Editing a minibinder against a Myroides YbaK domain protein

The target is the YbaK/aminoacyl-tRNA synthetase-associated domain-containing protein from Myroides.

Target sequence: MNHLKVKDYLKSKGFEDRFIEFKESTATVGEAAIAIGCDSDQIAKSITLYAPEEGTAILVVASGNSKIDNKAFKDTFGIKAKMLKYEDVEELVGHKVGGVCPFKVKGSTKIYFDESLKKHQVLYPAGGSANTVVKLKQEELLDLCDFVDWVSVTK

Starting binder sequence: DEEIEELARLFMQIHKAFENGNPEKVFEKLRKFLEKYRKFGFKDDDFYRKLQKLTKELREAYDEGDYKAFRKIAIKILDLLYQPFPDYIL

All structures and outcomes here are computed rather than measured, and real binding may differ.

1. Q: In the starting binder, our first reference, Glu5 hydrogen-bonds to target Thr28 and the backbone of Gly30 and Glu31, while binder Ala8 grazes Thr28. How would E5P/A8I change engagement? A: It weakens predicted engagement. Ile8 rests against target Thr28, but Pro5 holds no lasting contact. Lost hydrogen bonds or proline's strain on the first helix may be responsible.

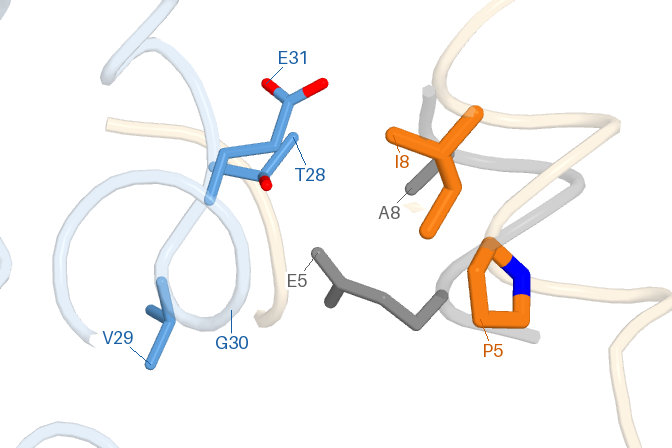
E5P/A8I, with old side chains in gray, new ones in orange, and target Thr28, Gly30 and Glu31 in blue. These views use one predicted model apiece and draw its polar contacts as dashes; the text counts only contacts that most of the models share.

2. Q: Binder Glu5 bonds to the target around Thr28, and binder Leu78, in the fourth helix, lies against target Tyr86. Does E5F/L78I help or harm binding? A: It harms predicted binding greatly. Ile78 still meets Tyr86, but Phe5 finds no partner, and binder Phe11 loses target Tyr86 and Val97. Missing hydrogen bonds and disturbed packing could both contribute.

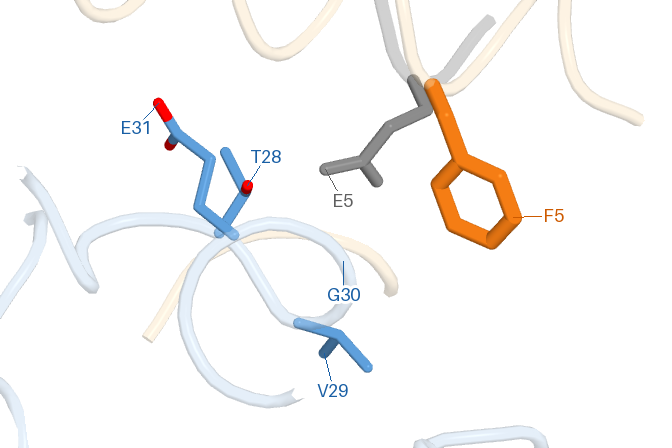
E5F beside target Thr28, Gly30 and Glu31.

3. Q: The binder's last residue, Leu90, pairs its backbone with target Ala27, Gly98 and Gly99 and nestles among Ala27, Thr28, Val29, Ile43 and Ala126. What follows from E5I/L90F, which also replaces the hydrogen-bonding Glu5? A: Probably much weaker engagement. Phe90 reaches further, to target Tyr124, Pro125 and Val133, but drops the glycine bonds, and Ile5 disengages. The wider packing apparently cannot offset the losses, though neither edit is tested alone.

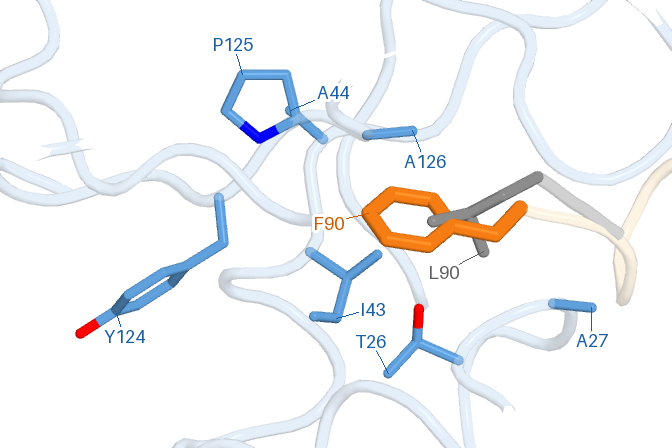
L90F among target Ala27, Ile43, Tyr124, Pro125 and Ala126.

4. Q: Binder Ile75 leans on target Glu87. Does the I75L variant gain or lose affinity? A: Neither; predicted affinity is about the same. Leu75 makes no consistent contact, which suggests that this touch on Glu87 contributes little.

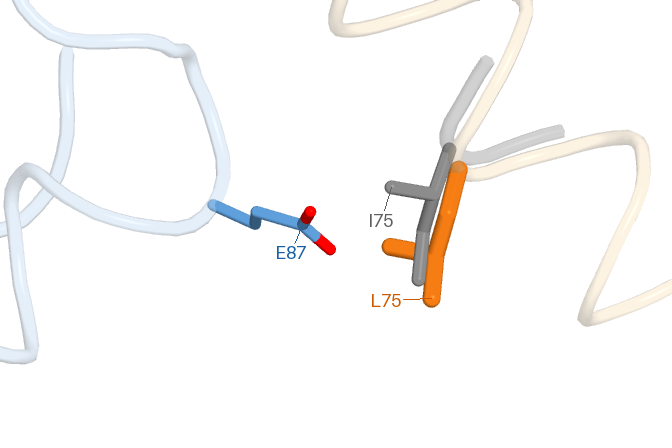
I75L near target Glu87.

5. Q: Binder Leu90 sits by target Ile43 and Ala126, with backbone bonds to Ala27, Gly98 and Gly99. How would L90V change engagement? A: It leaves modelled engagement essentially unchanged. The smaller Val90 keeps the same packing partners and the Ala27 bond. The glycine bonds disappear, so they seem dispensable here.

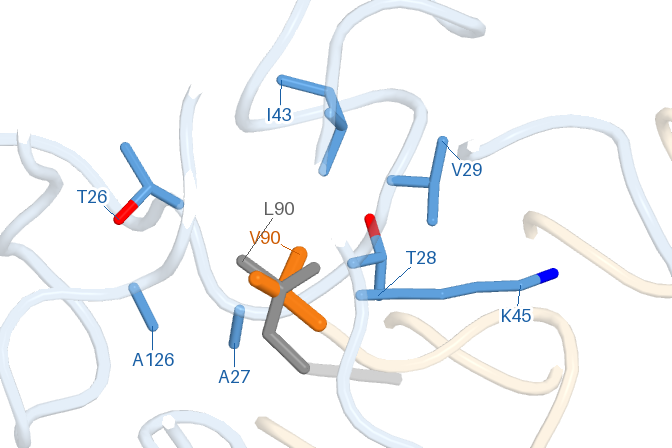
L90V among target Ala27, Val29, Ile43 and Ala126.

6. Q: Binder Arg9, in the first helix, lies along target Glu31. Does R9Y help or harm? A: It harms predicted binding, so the starting design remains the reference. Tyr9 also touches Glu31, and the contacts do not explain the drop. Removing a positive charge near that acidic residue is one possibility.

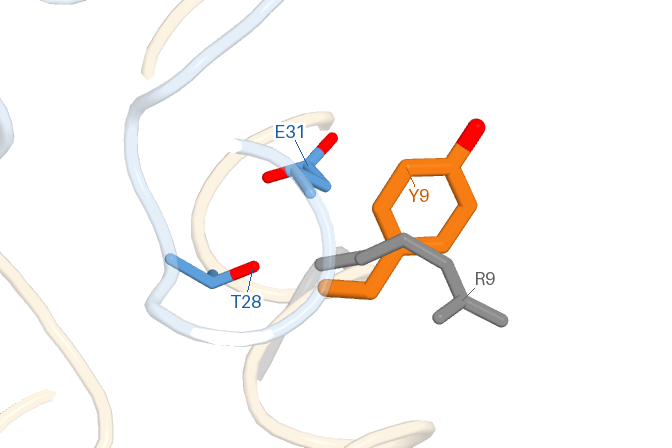
R9Y beside target Thr28 and Glu31.

7. Q: In the binder's first helix, His15 touches and hydrogen-bonds to target Tyr86, and Glu19 forms a salt bridge with target Lys96. What is the likely consequence of H15Q/E19I? A: Probably stronger engagement, and this candidate becomes the reference. Gln15 keeps the Tyr86 contacts and bonds to the backbone of target Val97, while Ile19 only brushes Lys96. Glutamine's flexible amide may bridge its two partners well, but the edits come together, and His15 also reaches Val97 in some earlier candidates.

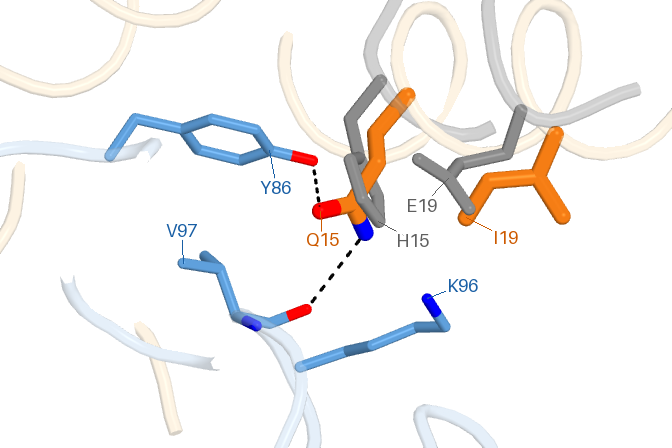
H15Q/E19I with target Tyr86, Lys96 and Val97.

8. Q: Binder Met12 touches target Ala27, Val97 and Gly98. Does M12I gain or lose affinity? A: Neither; computed affinity hardly moves. The shorter Ile12 reaches only Ala27, so methionine's extra reach appears unnecessary.

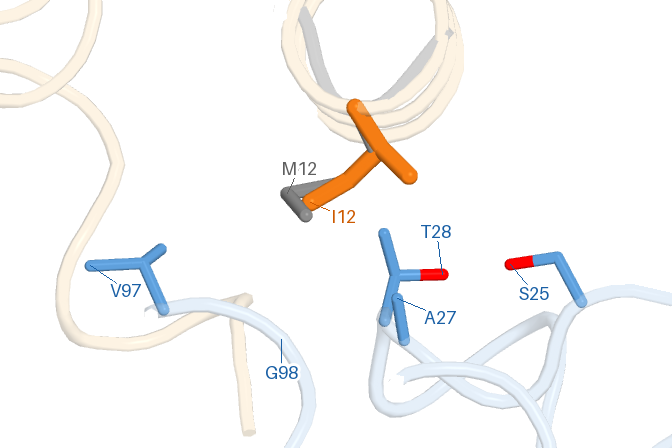
M12I near target Ala27, Val97 and Gly98.

9. Q: Binder Leu78 meets target Tyr86, and Ile89, in the binder's tail, meets target Val97. How would L78Y/I89V change engagement? A: It is predicted to weaken engagement sharply. Both new residues keep those partners, but binder Phe11 loses Val97, and binder Leu90 loses target Thr28 and Val29. The bulky Tyr78 may displace nearby packing, although its effect is not isolated.

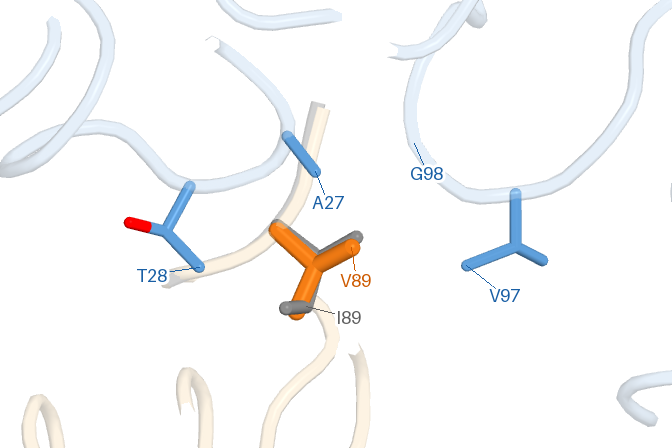
I89V near target Ala27, Val97 and Gly98.

10. Q: Binder Ile89 touches target Val97, and binder Leu90 occupies the pocket by target Ile43 and Ala126. Does I89V/L90R help or harm? A: Neither, really, in the prediction. Val89 retains Val97, and Arg90 hydrogen-bonds to the target backbone at Thr26, Gly98, Ser129 and Thr132. Those bonds may just repay the cost of partly burying a charge. The tolerance of Val89 here points toward Tyr78 as the trouble in candidate 9.

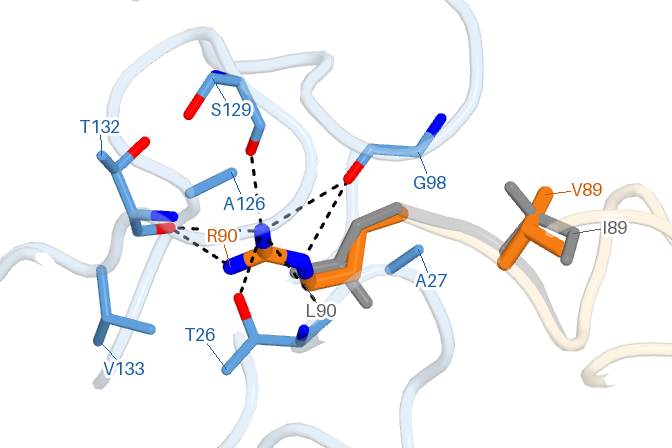
I89V/L90R with target Thr26, Gly98, Ser129 and Thr132.

11. Q: Binder Ile19 scarcely reaches target Lys96. Does I19D gain or lose affinity? A: Neither; expected affinity stays about level. Asp19 restores a salt bridge to Lys96 without evident benefit, perhaps because water competes for both charges. This hints that Gln15 matters more than Ile19 in candidate 7.

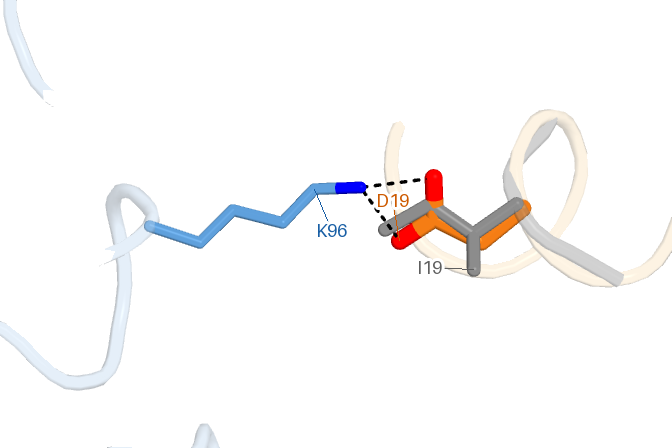
I19D beside target Lys96.

12. Q: Binder Gln15 bonds to target Tyr86 and Val97, and binder Ile75 touches target Glu87. What would Q15P/I75K do to engagement? A: Probably weaken it greatly. Pro15 touches Tyr86 but makes neither hydrogen bond, Lys75 only skims Glu87, and binder Phe11 loses Val97. Proline within a helix is the likelier cause, since candidate 4 gives up the Glu87 contact harmlessly.

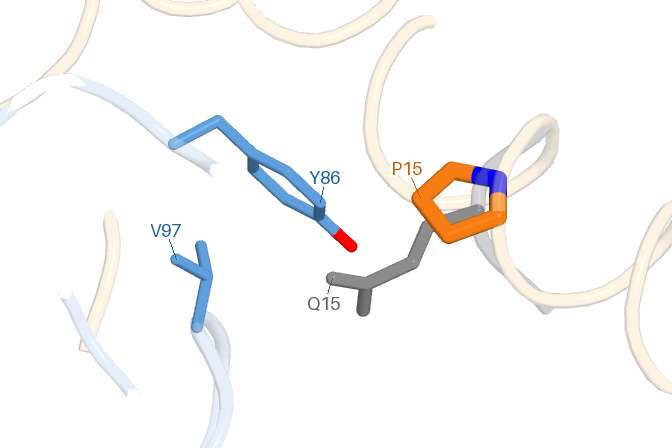
Q15P with target Tyr86 and Val97.

13. Q: Binder Asp87 bonds through its backbone to target Lys45 and touches Lys67, while binder Leu90 fills the pocket by target Ile43. How would D87E/L90V change engagement? A: Predicted engagement is much the same. Glu87 on the binder adds contact with target Met83 and a bond to the Ile68 backbone, and Val90 behaves as before. As L90V alone is neutral, these additions seem to offer little.

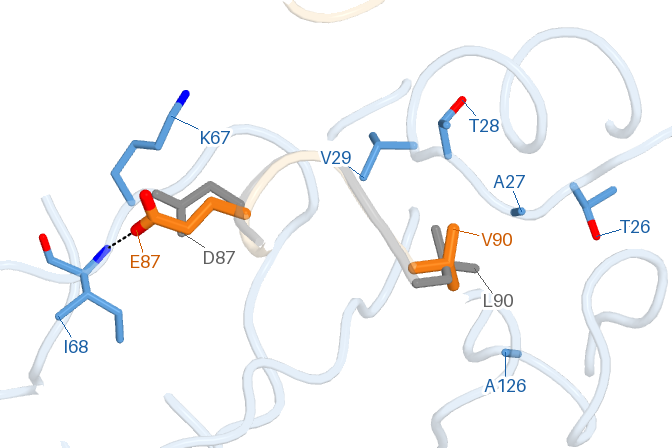
D87E/L90V with target Ala27, Lys67, Ile68 and Ala126.

14. Q: Binder Leu78 rests on target Tyr86, and binder Leu90 on target Ile43 and Ala126. Does L78R/L90K help or harm? A: It harms modelled binding severely. Arg78 keeps Tyr86 and forms a salt bridge with target Glu87, and Lys90 bonds much as Arg90 does, but binder Phe11 and Gln15 both lose target Val97. Because position 90 tolerates arginine, suspicion falls mainly on the long, charged Arg78.

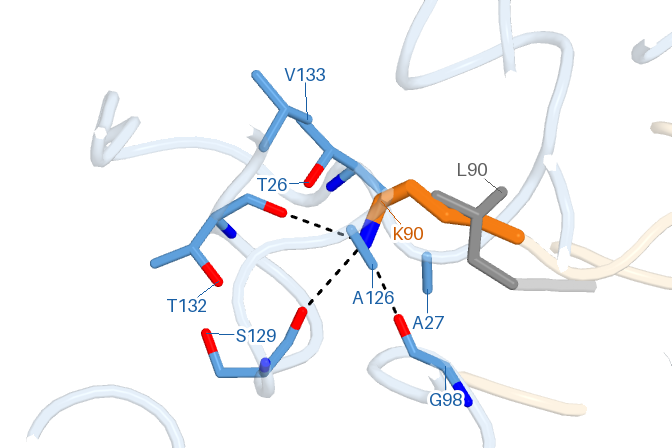
L90K among target Thr26, Gly98, Ser129 and Thr132.

15. Q: Binder Asp79 bonds to the backbone of target Tyr86 and Glu87, despite the latter's negative charge. Binder Tyr88 bonds to target Lys67 and pairs backbones with Val29. What follows from D79R/Y88D? A: Probably weaker engagement. Arg79 trades its backbone bonds for a salt bridge with Glu87 and approaches the target's positive Lys85. Asp88 keeps Val29 but loses Lys67. Lost bonds at either site, or the new repulsion, could explain the decline.

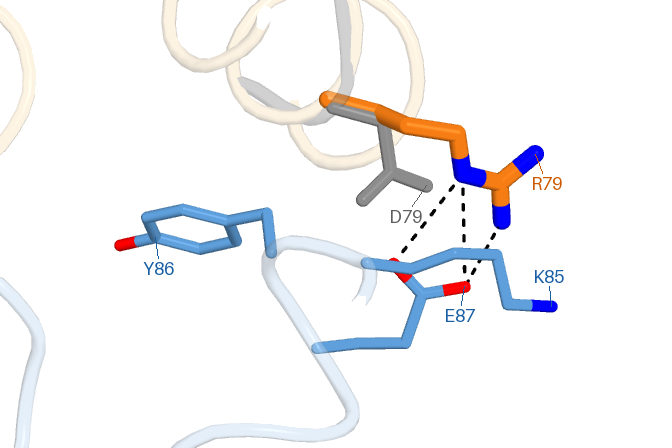
D79R beside target Lys85, Tyr86 and Glu87.

16. Q: Binder Pro86, late in the fourth helix, touches target Met83. Does P86H gain or lose affinity? A: It gains predicted affinity and becomes the reference. His86 still touches Met83, and binder Gln83 now bonds to the backbone of target Leu84. Binder Asp79 meets target Lys85 and leaves Glu87, shedding both a bond and a possible repulsion. Removing proline may let the helix settle more favorably.

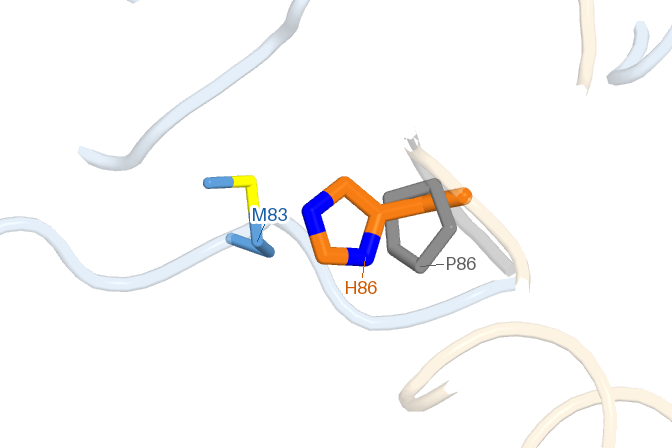
P86H beside target Met83.

The best design carries H15Q/E19I/P86H and is predicted to bind far better than the start, with a confidently modelled interface.

Final binder sequence: DEEIEELARLFMQIQKAFINGNPEKVFEKLRKFLEKYRKFGFKDDDFYRKLQKLTKELREAYDEGDYKAFRKIAIKILDLLYQPFHDYIL

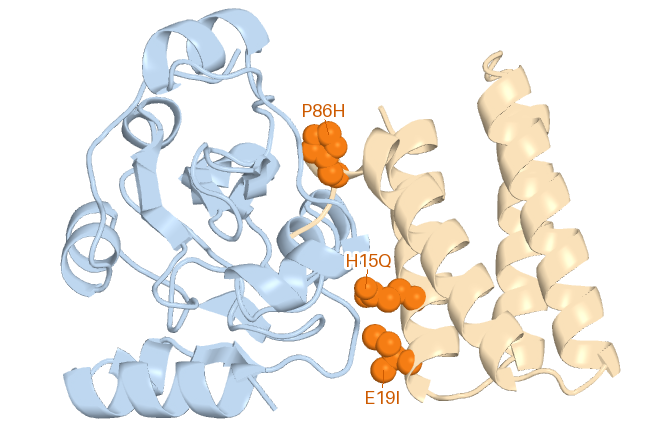
The final complex, with the target in pale blue, the binder in pale orange and the H15Q/E19I/P86H side chains as orange spheres.

The predictions favor a binder that covers target Tyr86 and Val97 with nonpolar and aromatic side chains, here Phe11, Leu78 and Tyr82, and hydrogen-bonds to both through Gln15. On the binder they also favor Glu5 and Asp79 as acceptors for the target backbone, arginine over tyrosine at 9, and histidine over proline at 86. The binder's tail holds target Val29 and Ala27 through the backbone of residues 88 and 90, which may be why leucine, valine and arginine all serve at 90. Binder positions 12, 19 and 75 allow some variation too.

The predictions disfavor proline at binder position 15 and replacement of Glu5 or Leu78, although that evidence comes from paired edits. Every candidate that separates binder Phe11 from target Val97 fares far worse, and an added salt bridge is not enough to improve predicted binding.